# Designing a minibinder against a DUF1937 domain-containing protein

The target was a DUF1937 domain-containing protein from Roseicitreum antarcticum.

Target sequence: MTALSPDYPVWPMLFAAGSRHRVSPLLHLGAGVGRVARHAPAGIQYLATPFTKLVRGPGGTYCATAAFDASARAGLHARRLALAGVTAISPIVQAVEICATRPGIGAGAGLPDPLDEAFWADWCRPLLWASRSVIVPAIPGWSKSVGVWREVVWALDRNMPVFVYAGGLEGDDGQ

Starting binder sequence: SEEEKEEFKRLRVRFLELVEKIKNDPNPSKEDKEELAEVMMKMMPMDVEAFVVVVSKLDEDAQQLLKKALSNKFFNQ

In silico complex, binder last:
Amino acid sequence: MTALSPDYPVWPMLFAAGSRHRVSPLLHLGAGVGRVARHAPAGIQYLATPFTKLVRGPGGTYCATAAFDASARAGLHARRLALAGVTAISPIVQAVEICATRPGIGAGAGLPDPLDEAFWADWCRPLLWASRSVIVPAIPGWSKSVGVWREVVWALDRNMPVFVYAGGLEGDDGQ
Amino acid sequence: SEEEKEEFKRLRVRFLELVEKIKNDPNPSKEDKEELAEVMMKMMPMDVEAFVVVVSKLDEDAQQLLKKALSNKFFNQ
Repeated sequence: MTALSPDYPVWPMLFAAGSRHRVSPLLHLGAGVGRVARHAPAGIQYLATPFTKLVRGPGGTYCATAAFDASARAGLHARRLALAGVTAISPIVQAVEICATRPGIGAGAGLPDPLDEAFWADWCRPLLWASRSVIVPAIPGWSKSVGVWREVVWALDRNMPVFVYAGGLEGDDGQ
Repeated sequence: SEEEKEEFKRLRVRFLELVEKIKNDPNPSKEDKEELAEVMMKMMPMDVEAFVVVVSKLDEDAQQLLKKALSNKFFNQ
């Protein structure tokens, strides 16, 4: 079933996604590093984490300290996956470095606003499209992230597996 | 709040009872399937992240059962 889902989180509807996953379930709830390593198709996996709401400071401005914290957290998840032989790419880690590059750059002029959601959605799209699955770590607030929602919807609509962790850096499986 | 946490715990108990009942029944009733969906529809808005933790403890057959019950609720089977 092609999913024409809303642009905002409606997780009950997504969890109800049509029956085409019956034999090989696409949505893995309570997954972790072990489940990803066993079930993700060979290739690059996409690490989907919240960003925009976590990095807004007072007045809605970009908070670089919060951005580095979000990047570090995504990096820890990518590290655990790498140790299990899974190549997981976090667009947040790369985007934060792009936004933070300053030395000798004069090119700060013309750099996108870190909060420009349309620009970053376009920038992320090739990474998502090249990926074989989507991994959603249990970072508090993941369920309220429009970005995470959109990426999960896109993946399920294309019959890509999605792994949603229950908790911790390794998730809840492999125990 | 404590009131919401207690209600979530009560719903969790009922959820798990229904999952087990339906999973072990070769011909589950429509009423039980509808109640399962209704309980899930109450739990998820309260705390979808906690709901994922509860579901993570279920086997694959039980997880498919949840998806079917929700699908029937949303798409009017």

All structures and binding outcomes described here were predicted by computation rather than measured.

## The Trp142 patch and binder helices 1 and 4

In the first step, Glu49→Met, in helix 3 of the starting binder, appeared strongly unfavorable to predicted binding. Glu49 had rested against the target's Trp142 and Ser143, hydrogen bonding to Ser143 and to the backbone from Gly141 to Ser143. This stretch leads from a loop into a helix, where exposed backbone amides often suit a carboxylate. Methionine has similar reach but is a poor hydrogen-bond partner, which may be why the variant could not be placed reliably on the target. The starting design was kept.

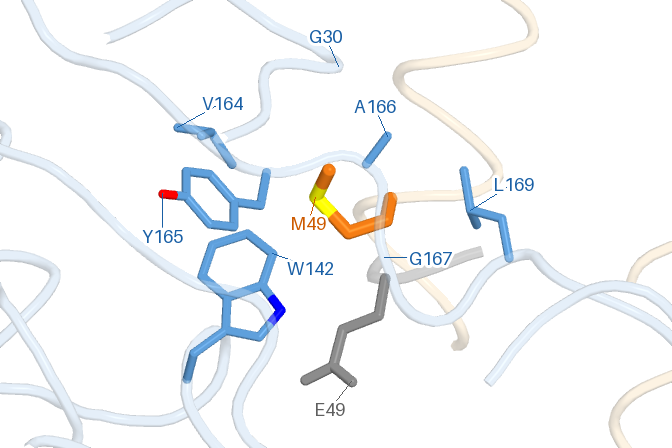
Glu49→Met near the target's Trp142, Val164, Tyr165 and Ala166, with the old side chain in gray, the new one in orange and target residues in blue. Dashes in these pictures mark polar contacts in a single prediction; some don't hold up in repeat predictions, and the text doesn't count them.

In our computational screen, Lys67→Leu, in binder helix 4, was predicted to strengthen binding. The lysine had hydrogen bonded to the backbone of the target's Leu27, whereas the leucine only grazed Ser19, Leu27 and Leu29. Farther along the helix, the binder's Phe75 gained contacts with the target's Ala17 and Arg20. A nonpolar side chain probably suited the neighboring leucines better than a charged one, even at the cost of a hydrogen bond. This variant became the best design so far.

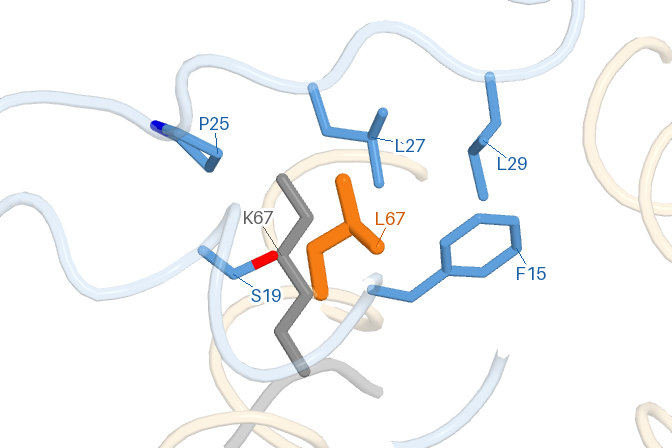
Lys67→Leu beside the target's Phe15, Ser19, Leu27 and Leu29.

Following Val19→Thr, in binder helix 1, predicted binding was essentially unaltered. Neither residue made lasting contact with the target, so exchanging a methyl group for a hydroxyl had no direct partner to affect. The pose did shift: the binder's Glu60 gained a hydrogen bond to the target's His39, while nonpolar contacts with Met13, Phe15 and Ala16 were lost. Val19 was retained.

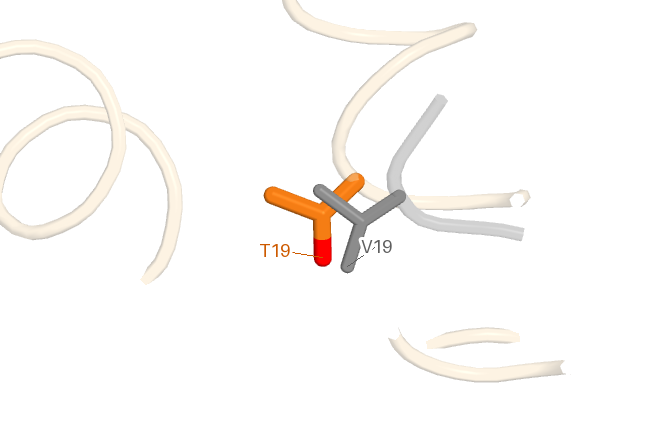
Val19→Thr, with no target residue near enough to be drawn.

Between the best design so far and its Gln63→Glu variant, neither was clearly the better predicted binder. Gln63, in helix 4, had hydrogen bonded to the target's Arg35. Glutamate made this a salt bridge, and also lay against the target's Leu29 and hydrogen bonded to its backbone. Around the target's Phe15, however, the binder's Met40 and Leu67 gained contact while Val48 and Leu70 lost it. The added charge may have offered little because the binder's Glu60 already paired with Arg35. The mutation was not carried forward.

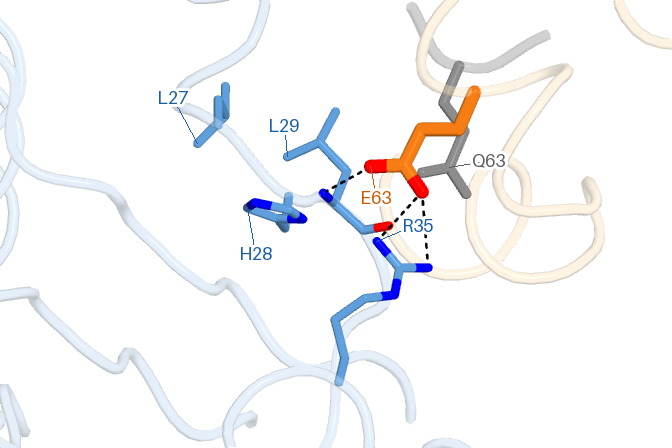
Gln63→Glu with the target's Leu27, His28, Leu29 and Arg35.

With Lys68→Leu in place in helix 4, predicted binding fell. The lysine had no persistent target partner, and the leucine merely brushed the target's Val23. The contacts did not explain the decline, though a largely exposed position may simply favor a charged residue over a greasy one. Lys68 stayed.

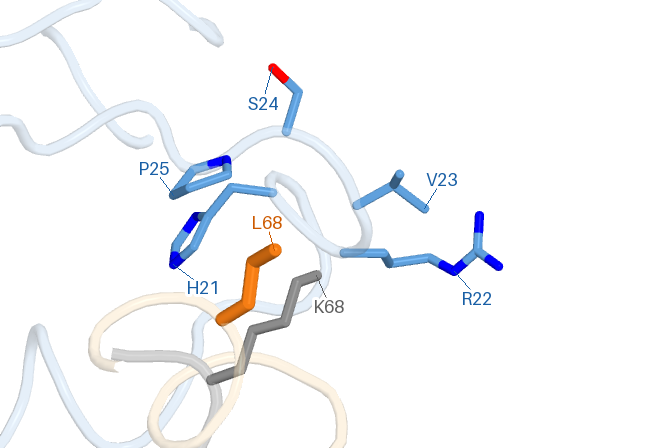
Lys68→Leu next to the target loop from His21 to Pro25.

It seemed that Leu70→Ile, also in helix 4, was favorable to predicted binding. Leucine had lain against the target's Phe15 and Ala16, and isoleucine kept only Phe15. The pose shifted, bringing the binder's Met40 onto Phe15 and letting Glu60 hydrogen bond to the target's His39. Meanwhile, the binder's Val48, Phe74 and Phe75 lost contacts with Phe15, Met13 and Ala16, respectively. The benefit may have come from how the branched side chain seated the binder as a whole, since its own reach had shrunk. The variant, carrying Leu67 and Ile70, became the best design so far.

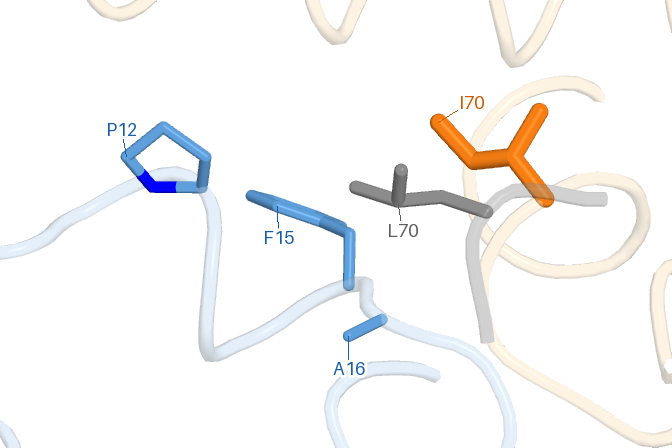
Leu70→Ile facing the target's Pro12, Phe15 and Ala16.

## Contacts around Trp142 and Arg35

The screen predicted that Glu49→Ser would weaken binding greatly. Serine made a hydrogen bond to the target's Trp142, but gave up the glutamate's snug fit along Gly141 to Ser143, its backbone hydrogen bonds there and its bond to Ser143. The binder's Met40 also left the target's Phe15. Taken with the methionine result, this suggested that neither length nor polarity sufficed alone, and that the site favored a polar, perhaps specifically acidic, group on a long arm. Glu49 was kept.

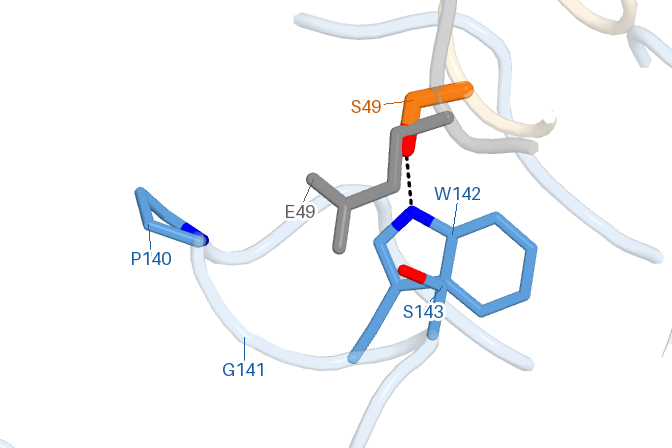
Glu49→Ser against the target's Pro140, Gly141, Trp142 and Ser143.

After Val48→Leu, in helix 3, modelled binding was reduced. Valine had touched the target's Trp11 and Ser143, and leucine added Trp142 to these. Next door, however, the binder's Glu49 lost its hydrogen bonds to the backbone of Gly141 through Ser143. The larger side chain may have crowded this patch, so that extra contact did not mean a better fit. The mutation was dropped.

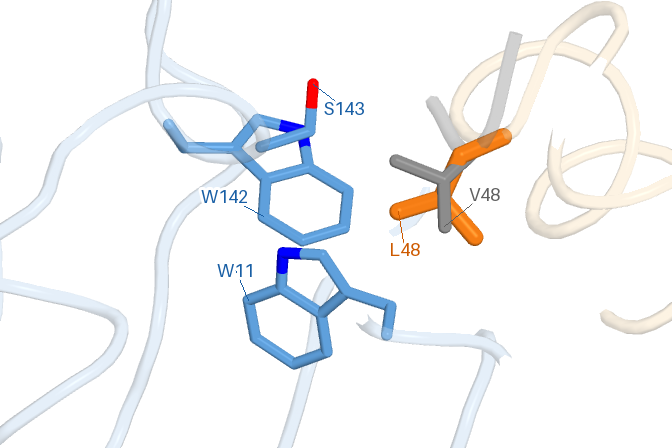
Val48→Leu among the target's Trp11, Trp142 and Ser143.

Of the best design so far and the Glu60→Gln variant, the former was by far the better predicted binder. Glu60, early in helix 4, had leaned on the target's Arg35, formed salt bridges with Arg35 and Arg38, and hydrogen bonded to His39. Glutamine held on to none of them. Because the two side chains are nearly the same shape, the negative charge was most likely what this basic face of the target helix required. Glu60 remained.

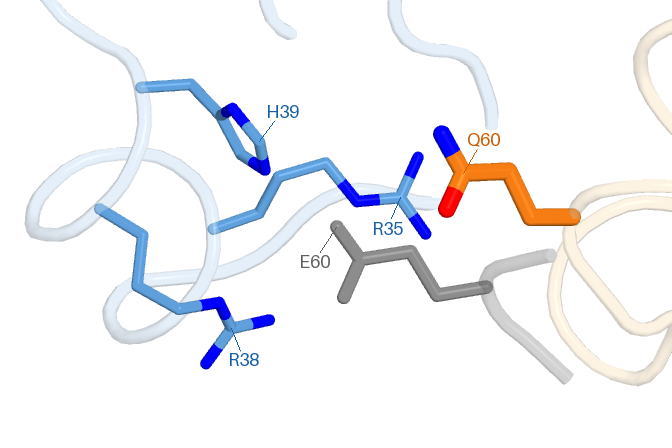
Glu60→Gln opposite the target's Arg35, Arg38 and His39.

## The start of helix 4 and the loop before it

With Gln64→Pro in helix 4, computed binding declined. Glutamine had only skimmed the target's Pro25, Leu27 and His28, and proline had no lasting contact. The pose moved: the binder's Gln63 gained contacts with the target's Leu29 and Val48 with Phe15, but Val52 left Leu29, and Met40 and Ile70 left Phe15. Proline lacks the backbone amide hydrogen that a helix uses, so it probably distorted helix 4 and disturbed the surrounding fit. It was not adopted.

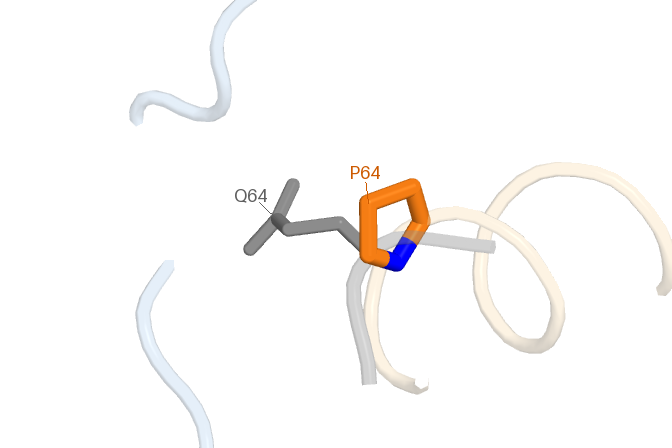
Gln64→Pro, with the old binder laid onto the new pose and no target residue close enough to be drawn.

Leu58→Asp, in the loop between binder helices 3 and 4, appeared highly unfavorable to predicted binding. Leucine had made only glancing contact with the target's Gln175, and aspartate had no stable partner. In the shifted pose, the binder's Gln64 reached the target's Pro25 and Leu27, and Val48 reached Phe15. However, Met40, Met41 and Val52 lost their hold on the target's Phe15, Pro12 and Ala166, respectively. So faint an original contact could hardly account for the outcome, which hinted at a role within the binder itself. Leu58 was retained.

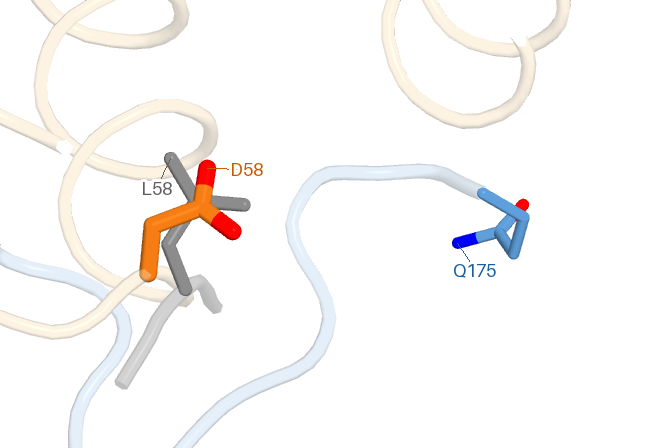
Leu58→Asp near the target's Gln175.

In the same screen, Leu58→Gly was predicted to weaken binding severely. Glycine had no lasting target contact, and the pose again moved. The binder's Met40 and Ile70 came off the target's Phe15 and Val52 came off Ala166, despite new contacts from Val48, Ser71 and Phe74. Since glycine is neutral, the aspartate's charge could not be the whole explanation at this position. Both mutations removed a large nonpolar side chain that plausibly held helices 3 and 4 in register. The leucine stayed.

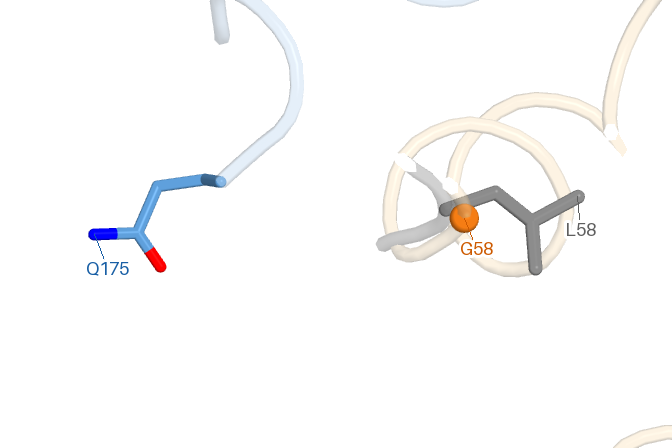
Leu58→Gly near the target's Gln175.

## Helix 2 and the loop after helix 3

Following Met40→Ser, in binder helix 2, predicted binding was enhanced. Methionine had rested on the target's Phe15, while serine made no persistent contact. Elsewhere, the binder's Phe74 settled onto Phe15, Leu67 onto Leu29 and Val48 onto Trp142. Removing the bulky methionine may have let these other nonpolar groups seat more closely. The binder's Glu49 lost its hydrogen bonds to the target backbone, so those bonds were apparently not indispensable, and their loss alone probably did not explain the Val48→Leu result. Ser40 joined Leu67 and Ile70 in the best design so far.

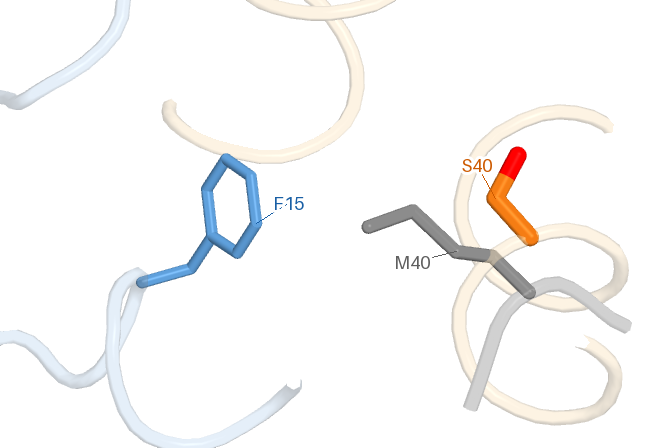
Met40→Ser beside the target's Phe15.

Of the best design so far and the Asp59→Val variant, the variant was the weaker predicted binder. Neither side chain at this loop position engaged the target steadily. The binder's Glu49 regained contact with the target's Gly141 and Val48 moved from Trp142 to Phe15, while Leu67 lost Phe15 and Ser24. Aspartate just before a helix often caps it, which valine cannot do, so the start of helix 4 may have been loosened. Asp59 was kept.

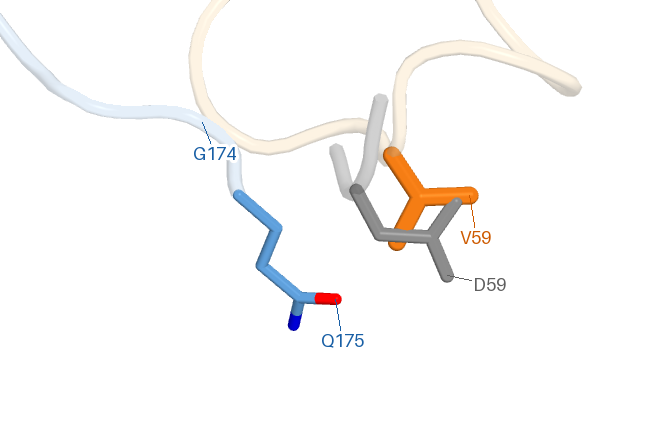
Asp59→Val near the target's Gly174 and Gln175.

With Pro45→Val in helix 2, predicted binding stayed about level. Both residues sat against the target's Pro12, and the only gain was a hydrogen bond from the binder's Glu49 to the backbone of Ser143. Either small nonpolar side chain seemed able to cover this spot. The mutation was not carried forward.

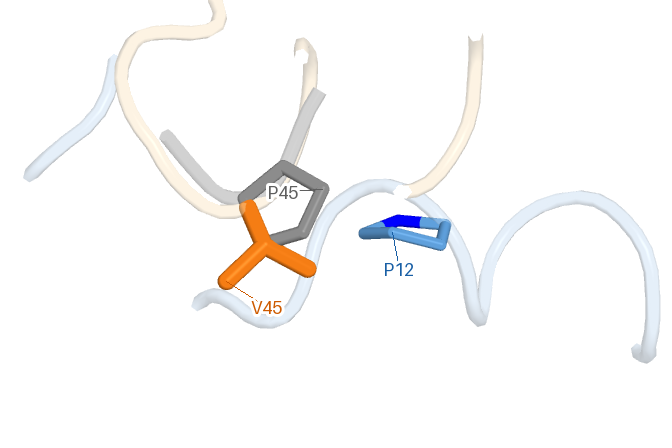
Pro45→Val against the target's Pro12.

## The binding faces of helices 3 and 4

It seemed that Ser56→Asp, in helix 3, was very unfavorable to predicted binding. Serine had fitted against the target's Gly30, and with aspartate the prediction gave no dependable arrangement of the complex. A glycine lets a partner come close to the backbone, so there was probably little room for a larger, charged group. Repulsion from the target's nearby Asp172 might also have contributed. Ser56 remained.

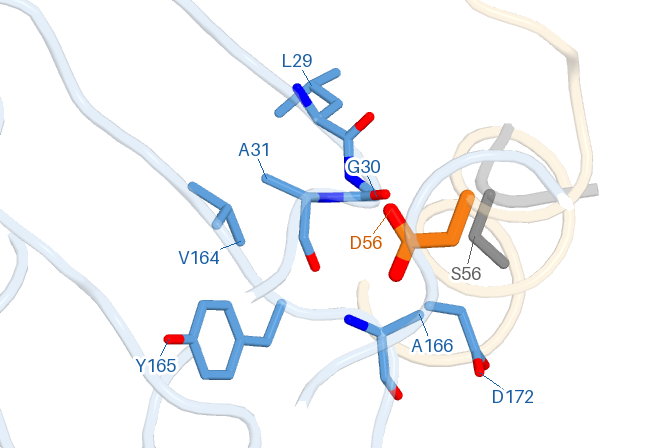
Ser56→Asp, with the variant laid onto the earlier design's pose, near the target's Leu29, Gly30, Ala166 and Asp172.

Our screen predicted that Ser71→Phe, in helix 4, would weaken binding sharply. Serine had lightly touched the target's Phe15, Val23 and Ser24, whereas phenylalanine pressed against Ser19 and Arg20. The binder's Phe75 gained Ala16, and Glu49 gained a backbone hydrogen bond to Ser143. But the binder's Leu67 lost the target's Leu29, and Phe74 lost both Phe15 and Ala16. The ring probably acted as a wedge, lifting its neighbors off the nonpolar surface. It was not adopted.

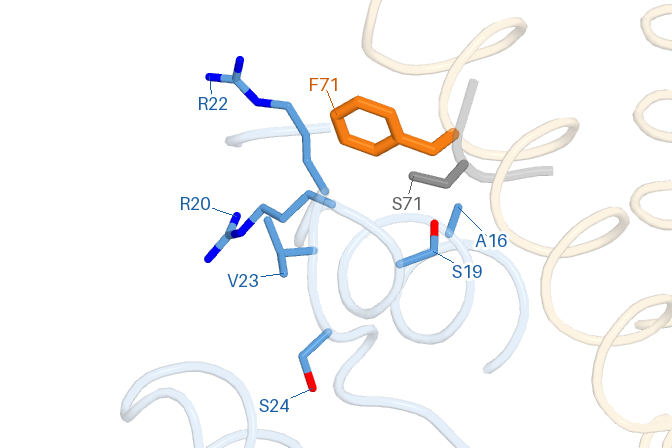
Ser71→Phe beside the target's Ala16, Ser19, Arg20 and Arg22 to Ser24.

After Val52→Ala, in helix 3, computed binding was reduced. Valine had nestled among the target's Leu29, Trp142, Val164 and Ala166. The variant adopted a different pose, in which alanine touched Phe15 instead. A lone methyl group was probably too small to fill the original site and hold the binder in that orientation. Val52 was retained.

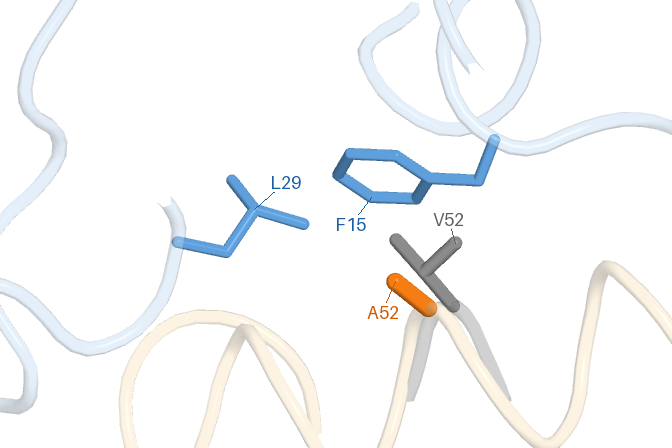
Val52→Ala, with the old binder laid onto the new pose, near the target's Phe15 and Leu29.

## The resulting design

The best design overall combined Met40→Ser, Lys67→Leu and Leu70→Ile. It was predicted to bind far better than the starting design, and its interface was modelled with confidence.

Final binder sequence: SEEEKEEFKRLRVRFLELVEKIKNDPNPSKEDKEELAEVSMKMMPMDVEAFVVVVSKLDEDAQQLLLKAISNKFFNQ

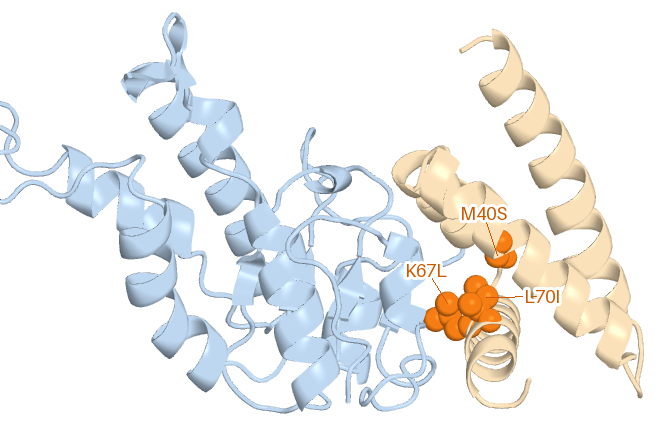
The whole final complex, with the target in pale blue, the binder in pale orange and the side chains that differ from the start as orange spheres.

## What this target wants from a binder

The predictions favored a nonpolar center flanked by glutamates. Binder Glu60 met the target's Arg35, Arg38 and His39, and its neutral counterpart was a poor substitute. Binder Glu49 lay on Trp142 and hydrogen bonded to Ser143, where neither methionine nor serine could stand in. Position 63 accepted either glutamine or glutamate beside Arg35.

In the center, the predictions favored close fit over sheer bulk. Valine suited binder position 52, among the target's Leu29, Trp142, Val164 and Ala166, and position 48, against Trp11 and Trp142. Leu67 covered the target's Phe15, Leu27 and Leu29, with Ile70 and Phe74 also on Phe15. The binder's Met41 and Met44, which were never varied, covered the target's Pro12 together with position 45, where proline or valine served. Small serines were preferred at positions 40, 56 and 71.

The predictions argued against a charged aspartate facing the target's Gly30, an aromatic ring at binder position 71 and a proline at position 64. They also favored keeping the binder's Leu58, Asp59 and Lys68, which had little or no contact with the target but may support the fold that presents the interface.